# Shaping a nanobody interface against a yeast HPt domain

The target was an HPt (histidine phosphotransfer) domain-containing protein from the yeast family Saccharomycetaceae. The site was a largely helical surface on which hydrophobic side chains lay among polar groups and beside an acidic stretch.

Target sequence: MISNIPTEVIDWSILNEIISMDEDDPEFSKMLIRQYIEQVTTTFNDIGNELDTTKDLNKLNSLGHFLKGSSATLGLQRIAWVCERIQNLGKKRSAGLDEGTVKDDQYYLDLIREALKEAKVEFILAKKELHDYYKTDF

Starting nanobody: QVQLVESGGGLVQAGGSLRLSCAASGFTISGNINAWFRRAPGKEREFVAAIQGDDDKTFYTDSVKGRFTISRDHAKNTVSLQMNSLRPEDTAVYYCATIVFKPIRQYWGQGTRVTVSA

Residues are numbered sequentially along each chain, not by an antibody scheme. All structures and effects on binding were computed, and none was measured experimentally.

In the starting model, Ile99, Phe101 and Ile104 of the binder's CDR3 converged on target Leu32. Ile33 of CDR1 and Gln52 of CDR2 rested against target Phe28. From the framework, Phe37 and Phe47 covered target Met21, while Arg45 formed a salt bridge with target Glu17. Each mutant was built from and compared with the current lead, initially this starting design, and its mutations were kept only if it ranked better.

## CDR3 and CDR2 around target Leu32 and Phe28

The CDR3 mutant Ile104Met ranked worse than the starting design. Isoleucine had lain against target Leu32, Tyr36, Ser70 and Thr73, with its backbone hydrogen-bonded to the last two. The mutant could not be placed reliably, so a poor fit of the longer, more flexible methionine was only an inference.

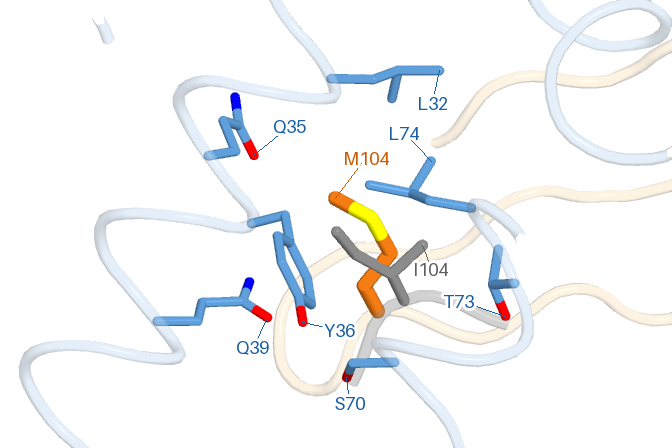
Ile104Met near target Leu32, Tyr36, Ser70 and Thr73, with the old side chain in gray, the new one in orange and target residues in blue. Each close-up shows one of several predicted models, with close polar atoms joined by dashes; a bond that most other predictions lack is treated as absent in the text.

Phe101Gly, in the same loop, was predicted to diminish binding. The ring had touched target Met31, Leu32 and Gln35, and no dependable binding geometry emerged without it. Glycine removes the side chain and frees the backbone, either of which may have unsettled the loop.

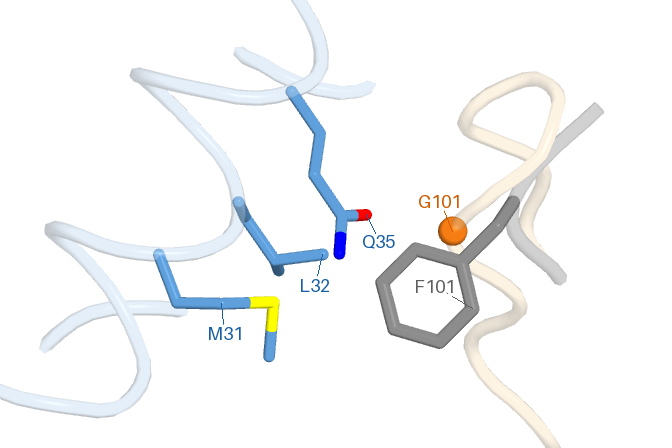
Phe101Gly beside target Met31, Leu32 and Gln35.

With Gln52Lys in CDR2, the modelled interface improved greatly. Lysine kept the contact with target Phe28 and added a hydrogen bond to the backbone of target Met21. Its long chain can lie against a ring while presenting a positive tip, which probably suited this acidic region. Binder Ile104 also gained contacts with target Gln35 and Gln39, while giving up some with Ser70 and Thr73. This mutant became the current lead.

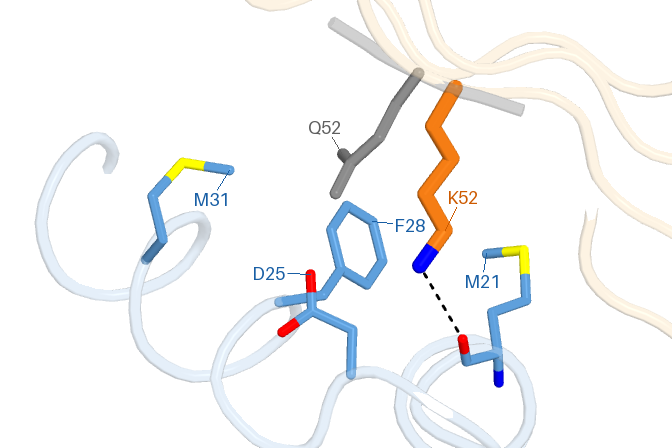
Gln52Lys among target Met21, Asp25, Phe28 and Met31.

## The three loops across the helical face

Phe59Arg/Ile104Tyr/Gln106Thr, spanning CDR2 and CDR3, was far inferior by the score. Position 59 left target Asp24 and Asp25 for Ser20. Tyr104 reached target Leu74 and made new hydrogen bonds, and Thr106 bonded to target Ser70. However, the whole binder shifted, taking Phe37 off target Glu17 and Met21 and breaking the salt bridge made by Arg45. These framework losses may have outweighed the local gains, although no single mutation could be blamed.

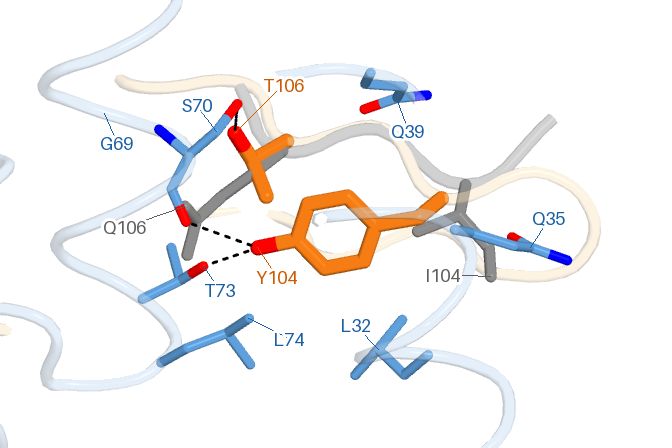
Ile104Tyr/Gln106Thr near target Gln35, Gln39, Ser70 and Thr73, with the old binder superposed on the new pose.

Ile104Met, now alongside Lys52, again ranked worse. Methionine reached target Leu74 but lost isoleucine's packing against Gln35 and Gln39, along with the backbone hydrogen bond to Gln39. A compact, β-branched side chain may have held this part of the loop in a more suitable shape.

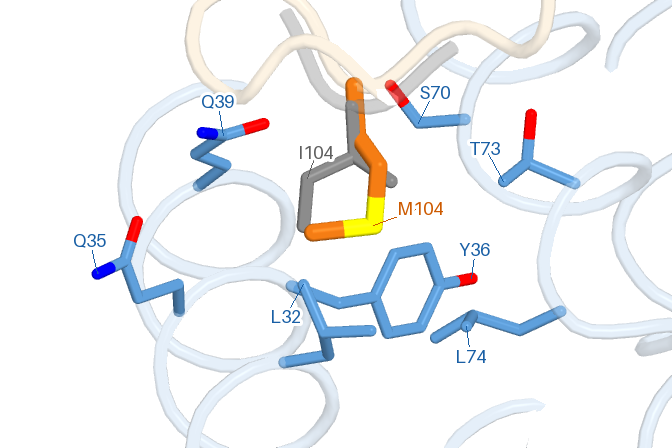
Ile104Met with target Leu32, Gln35, Gln39 and Leu74.

The CDR1 mutation Ile33Phe made binding much less likely, by the model. Isoleucine had leaned on target Phe28, whereas the mutant had no well-defined position on the target. Two aromatic rings can pair favorably, but here there may have been no room for a second.

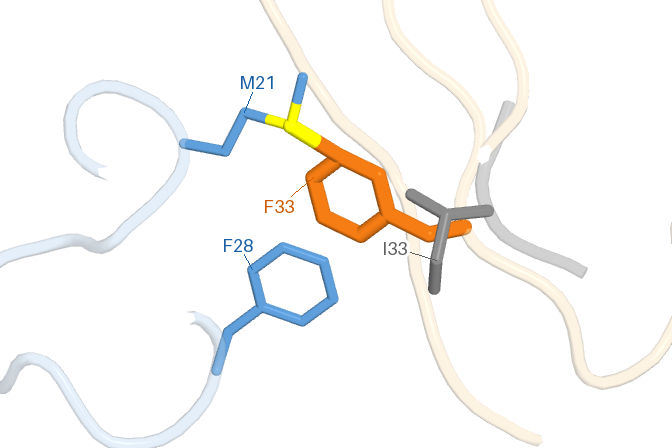
Ile33Phe next to target Met21 and Phe28.

## CDR3 positions 99 to 103 and the Met21 patch

The modelled interface deteriorated with Ile99Leu. Isoleucine had bridged target Met21 and Leu32; leucine kept Leu32 but exchanged Met21 for Phe28. Nearby, binder Ile104 moved its packing from target Gln35 and Gln39 to Ser70 and Leu74. Since leucine and isoleucine are isomers, the difference probably lay in where the side chain branched.

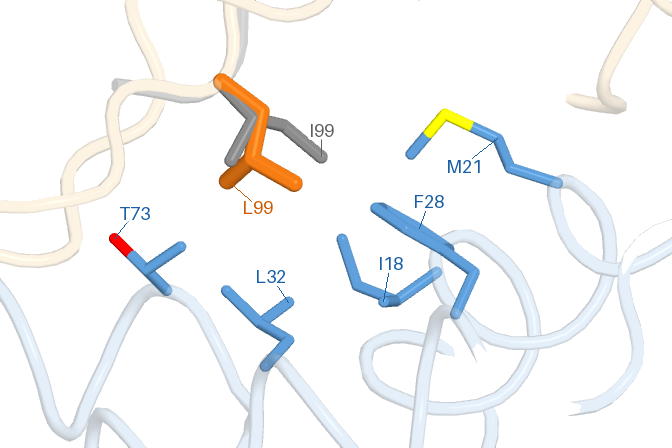
Ile99Leu among target Met21, Phe28 and Leu32.

Phe101Leu was predicted to boost binding. Leucine retained the backbone hydrogen bond to target Gln39 but lost the ring's packing against Met31, Leu32 and Gln35, and binder Ile104 no longer packed against target Gln39. The contacts therefore did not explain the gain. Leu101 joined Lys52 in the current lead.

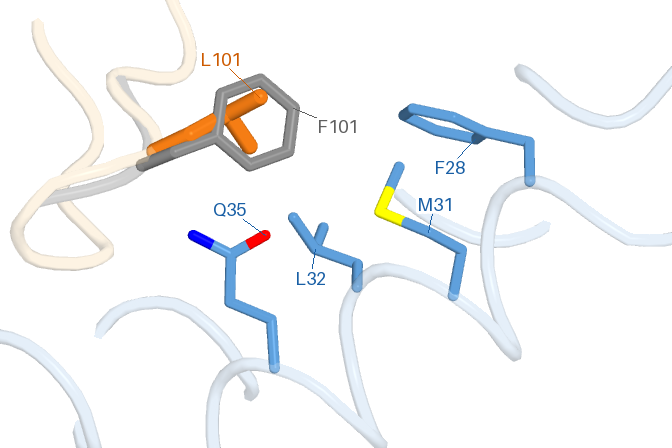
Phe101Leu facing target Phe28, Met31, Leu32 and Gln35.

On this new background, Ile99Leu was again inferior by the score. The same exchange of target Met21 for Phe28 occurred, and binder Gln106 lost its backbone hydrogen bond to target Thr73. The repetition suggested that reaching Met21 was an important part of this position's role.

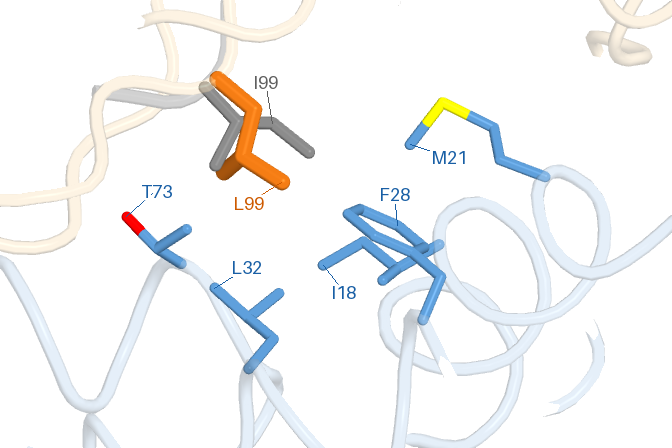
Ile99Leu with target Ile18, Met21, Phe28, Leu32 and Thr73.

Ile99Met/Lys102Leu/Pro103Phe ranked far worse. Met99 touched target Leu32 and Thr73 but no longer Met21, while Phe103 met target Phe66 as proline had. Leu102 formed a backbone hydrogen bond to target Gln39, which lysine had only grazed. Meanwhile, the backbone bonds from binder Leu101 and Ile104 to Gln39 disappeared, and Ile104 traded its bond to target Ser70 for one to Thr73. This rearrangement was a plausible cost, though the three mutations were not separated.

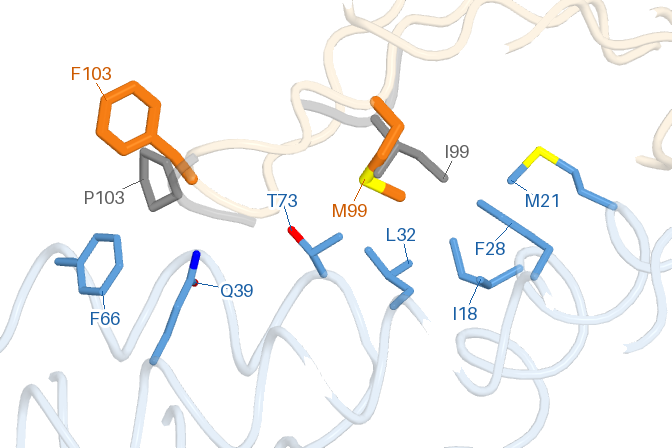
Ile99Met/Pro103Phe near target Met21, Leu32, Gln39, Phe66 and Thr73.

Ala35Trp/Ala50Leu/Leu101Thr, with one mutation in each CDR, was predicted to diminish binding sharply. Both alanines had been in marginal contact with target Met21, and Leu101 had bonded through its backbone to target Gln39. The model gave no trustworthy arrangement for the mutant. Crowding near Met21 and a polar side chain at position 101 were both possible causes.

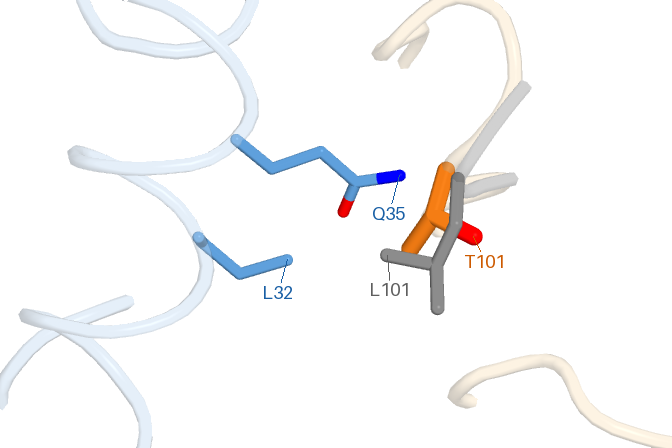
Leu101Thr beside target Leu32 and Gln35.

## The acidic edge and the surface around target Thr73

For Phe59Tyr/Ile99Leu/Arg105Lys, the modelled interface deteriorated markedly. In the current lead, Phe59 had touched target Asp25, Ile99 had spanned target Met21 and Leu32, and Arg105 had lain over target Gly69. The mutant's placement was too uncertain to assign new contacts. Ile99Leu had already been unfavorable alone, but the shares of the other two mutations remained unknown.

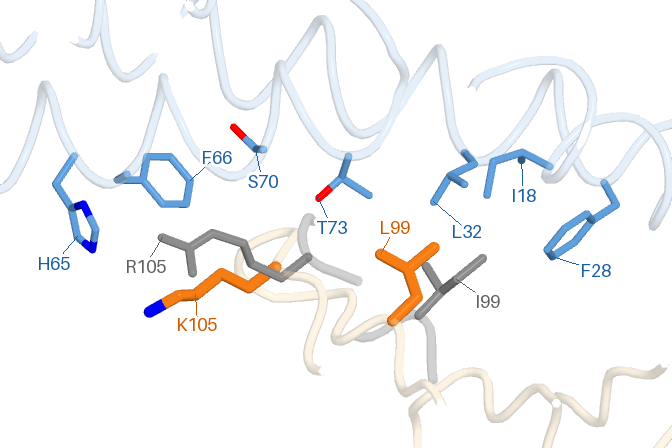
Ile99Leu/Arg105Lys with target Phe28, Leu32, His65, Phe66 and Ser70.

By the model, the Ile104Thr mutant was far less likely to bind. Isoleucine had contacted target Tyr36 and Thr73, with backbone hydrogen bonds to Gln39 and Ser70; threonine yielded no reliable complex. Threonine is also β-branched but carries a hydroxyl, which suggested that the position needed nonpolar character as well as shape.

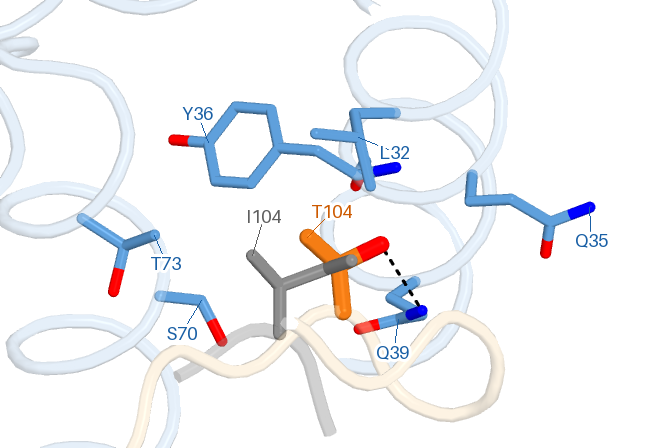
Ile104Thr among target Tyr36, Gln39, Ser70 and Thr73.

Ile99Met/Arg105Asn/Gln106Tyr was much inferior by the score. Met99 kept target Leu32 but exchanged Met21 for Ile18. Asn105 hydrogen-bonded to target Thr73 in place of arginine's contact with Gly69. Tyr106 reached target Ile18 and still touched Thr73, but lacked glutamine's backbone bond to it. The new contacts apparently did not repay these losses, whichever mattered most.

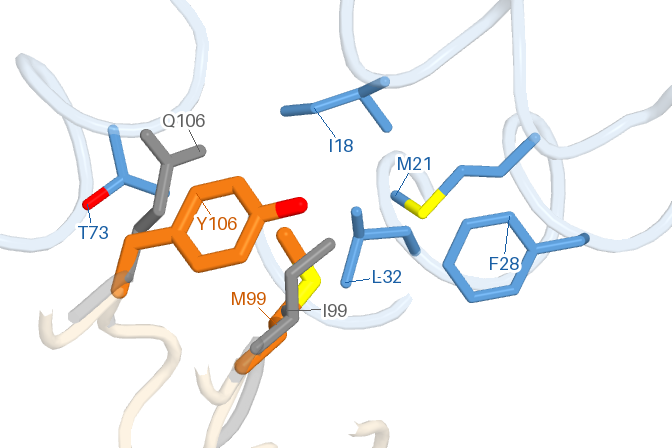
Ile99Met/Gln106Tyr near target Ile18, Met21, Leu32 and Thr73.

Phe59Tyr/Ile104Val/Gln106Ile ranked far better. Tyr59 extended phenylalanine's contact with target Asp25 to Asp24. Val104 gave up target Thr73 but nestled among Leu32, Gln35, Tyr36 and Leu74, keeping the backbone bonds to Gln39 and Ser70. Ile106 added a hydrophobic contact with target Ile18 while preserving the backbone bond to Thr73. Elsewhere, binder Phe47 gained a backbone bond to target Ser20, and binder Leu101 reached target Met31. Broader packing with intact hydrogen bonds probably explained the gain, which could be credited only to the set. All three mutations were kept.

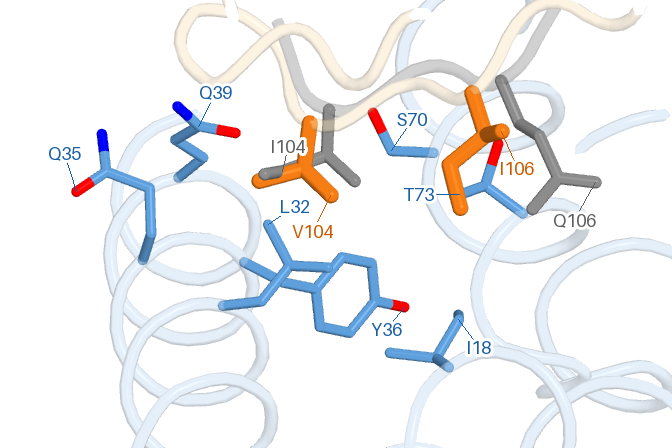
Ile104Val/Gln106Ile among target Ile18, Leu32, Tyr36, Gln39, Ser70 and Thr73.

## The interface as a whole

The best design of the series carried Gln52Lys/Phe59Tyr/Phe101Leu/Ile104Val/Gln106Ile. It ranked far better than the starting nanobody, and its interface was predicted with confidence.

Final sequence: QVQLVESGGGLVQAGGSLRLSCAASGFTISGNINAWFRRAPGKEREFVAAIKGDDDKTYYTDSVKGRFTISRDHAKNTVSLQMNSLRPEDTAVYYCATIVLKPVRIYWGQGTRVTVSA

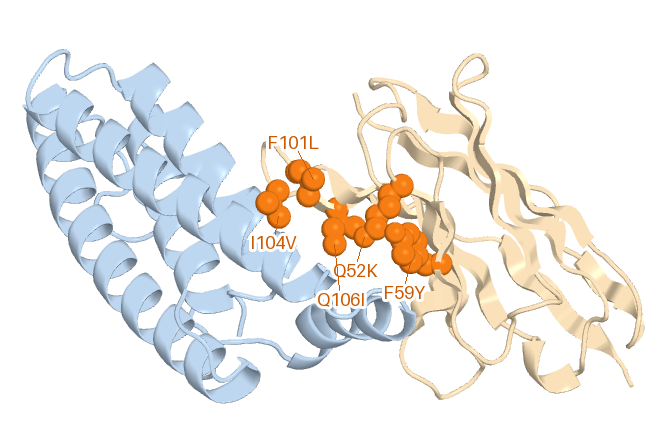
The final complex, with the target in pale blue, the binder in pale orange and side chains that differ from the start as orange spheres.

The predictions favored an aliphatic CDR3 over the target's hydrophobic patch. Position 99 did best with isoleucine, which finally spanned target Met21, Phe28 and Leu32, and position 101 with leucine. Position 104 suited a nonpolar, β-branched residue, and Val104, Ile106 and Tyr59 were favored as a group. Backbone hydrogen bonds tied CDR3 to target Gln35, Gln39, Ser70 and Thr73.

Along the acidic stretch, the predictions favored lysine at position 52, which ended in a salt bridge with target Asp25. The unchanged framework paired Arg45 with target Glu17 and Lys65 with target Asp24, while its Phe37 and Phe47 covered target Met21.

The single mutants argued against phenylalanine in place of Ile33, leucine at 99, glycine at 101, and methionine or threonine at 104. Methionine at 99, arginine at 59, tyrosine at 104 or 106, and bulky residues at 35 and 50 were disfavored only within combinations, so those warnings were less certain. Overall, the model preferred added packing that preserved both the binder's hold on target Met21 and the backbone hydrogen bonds of CDR3.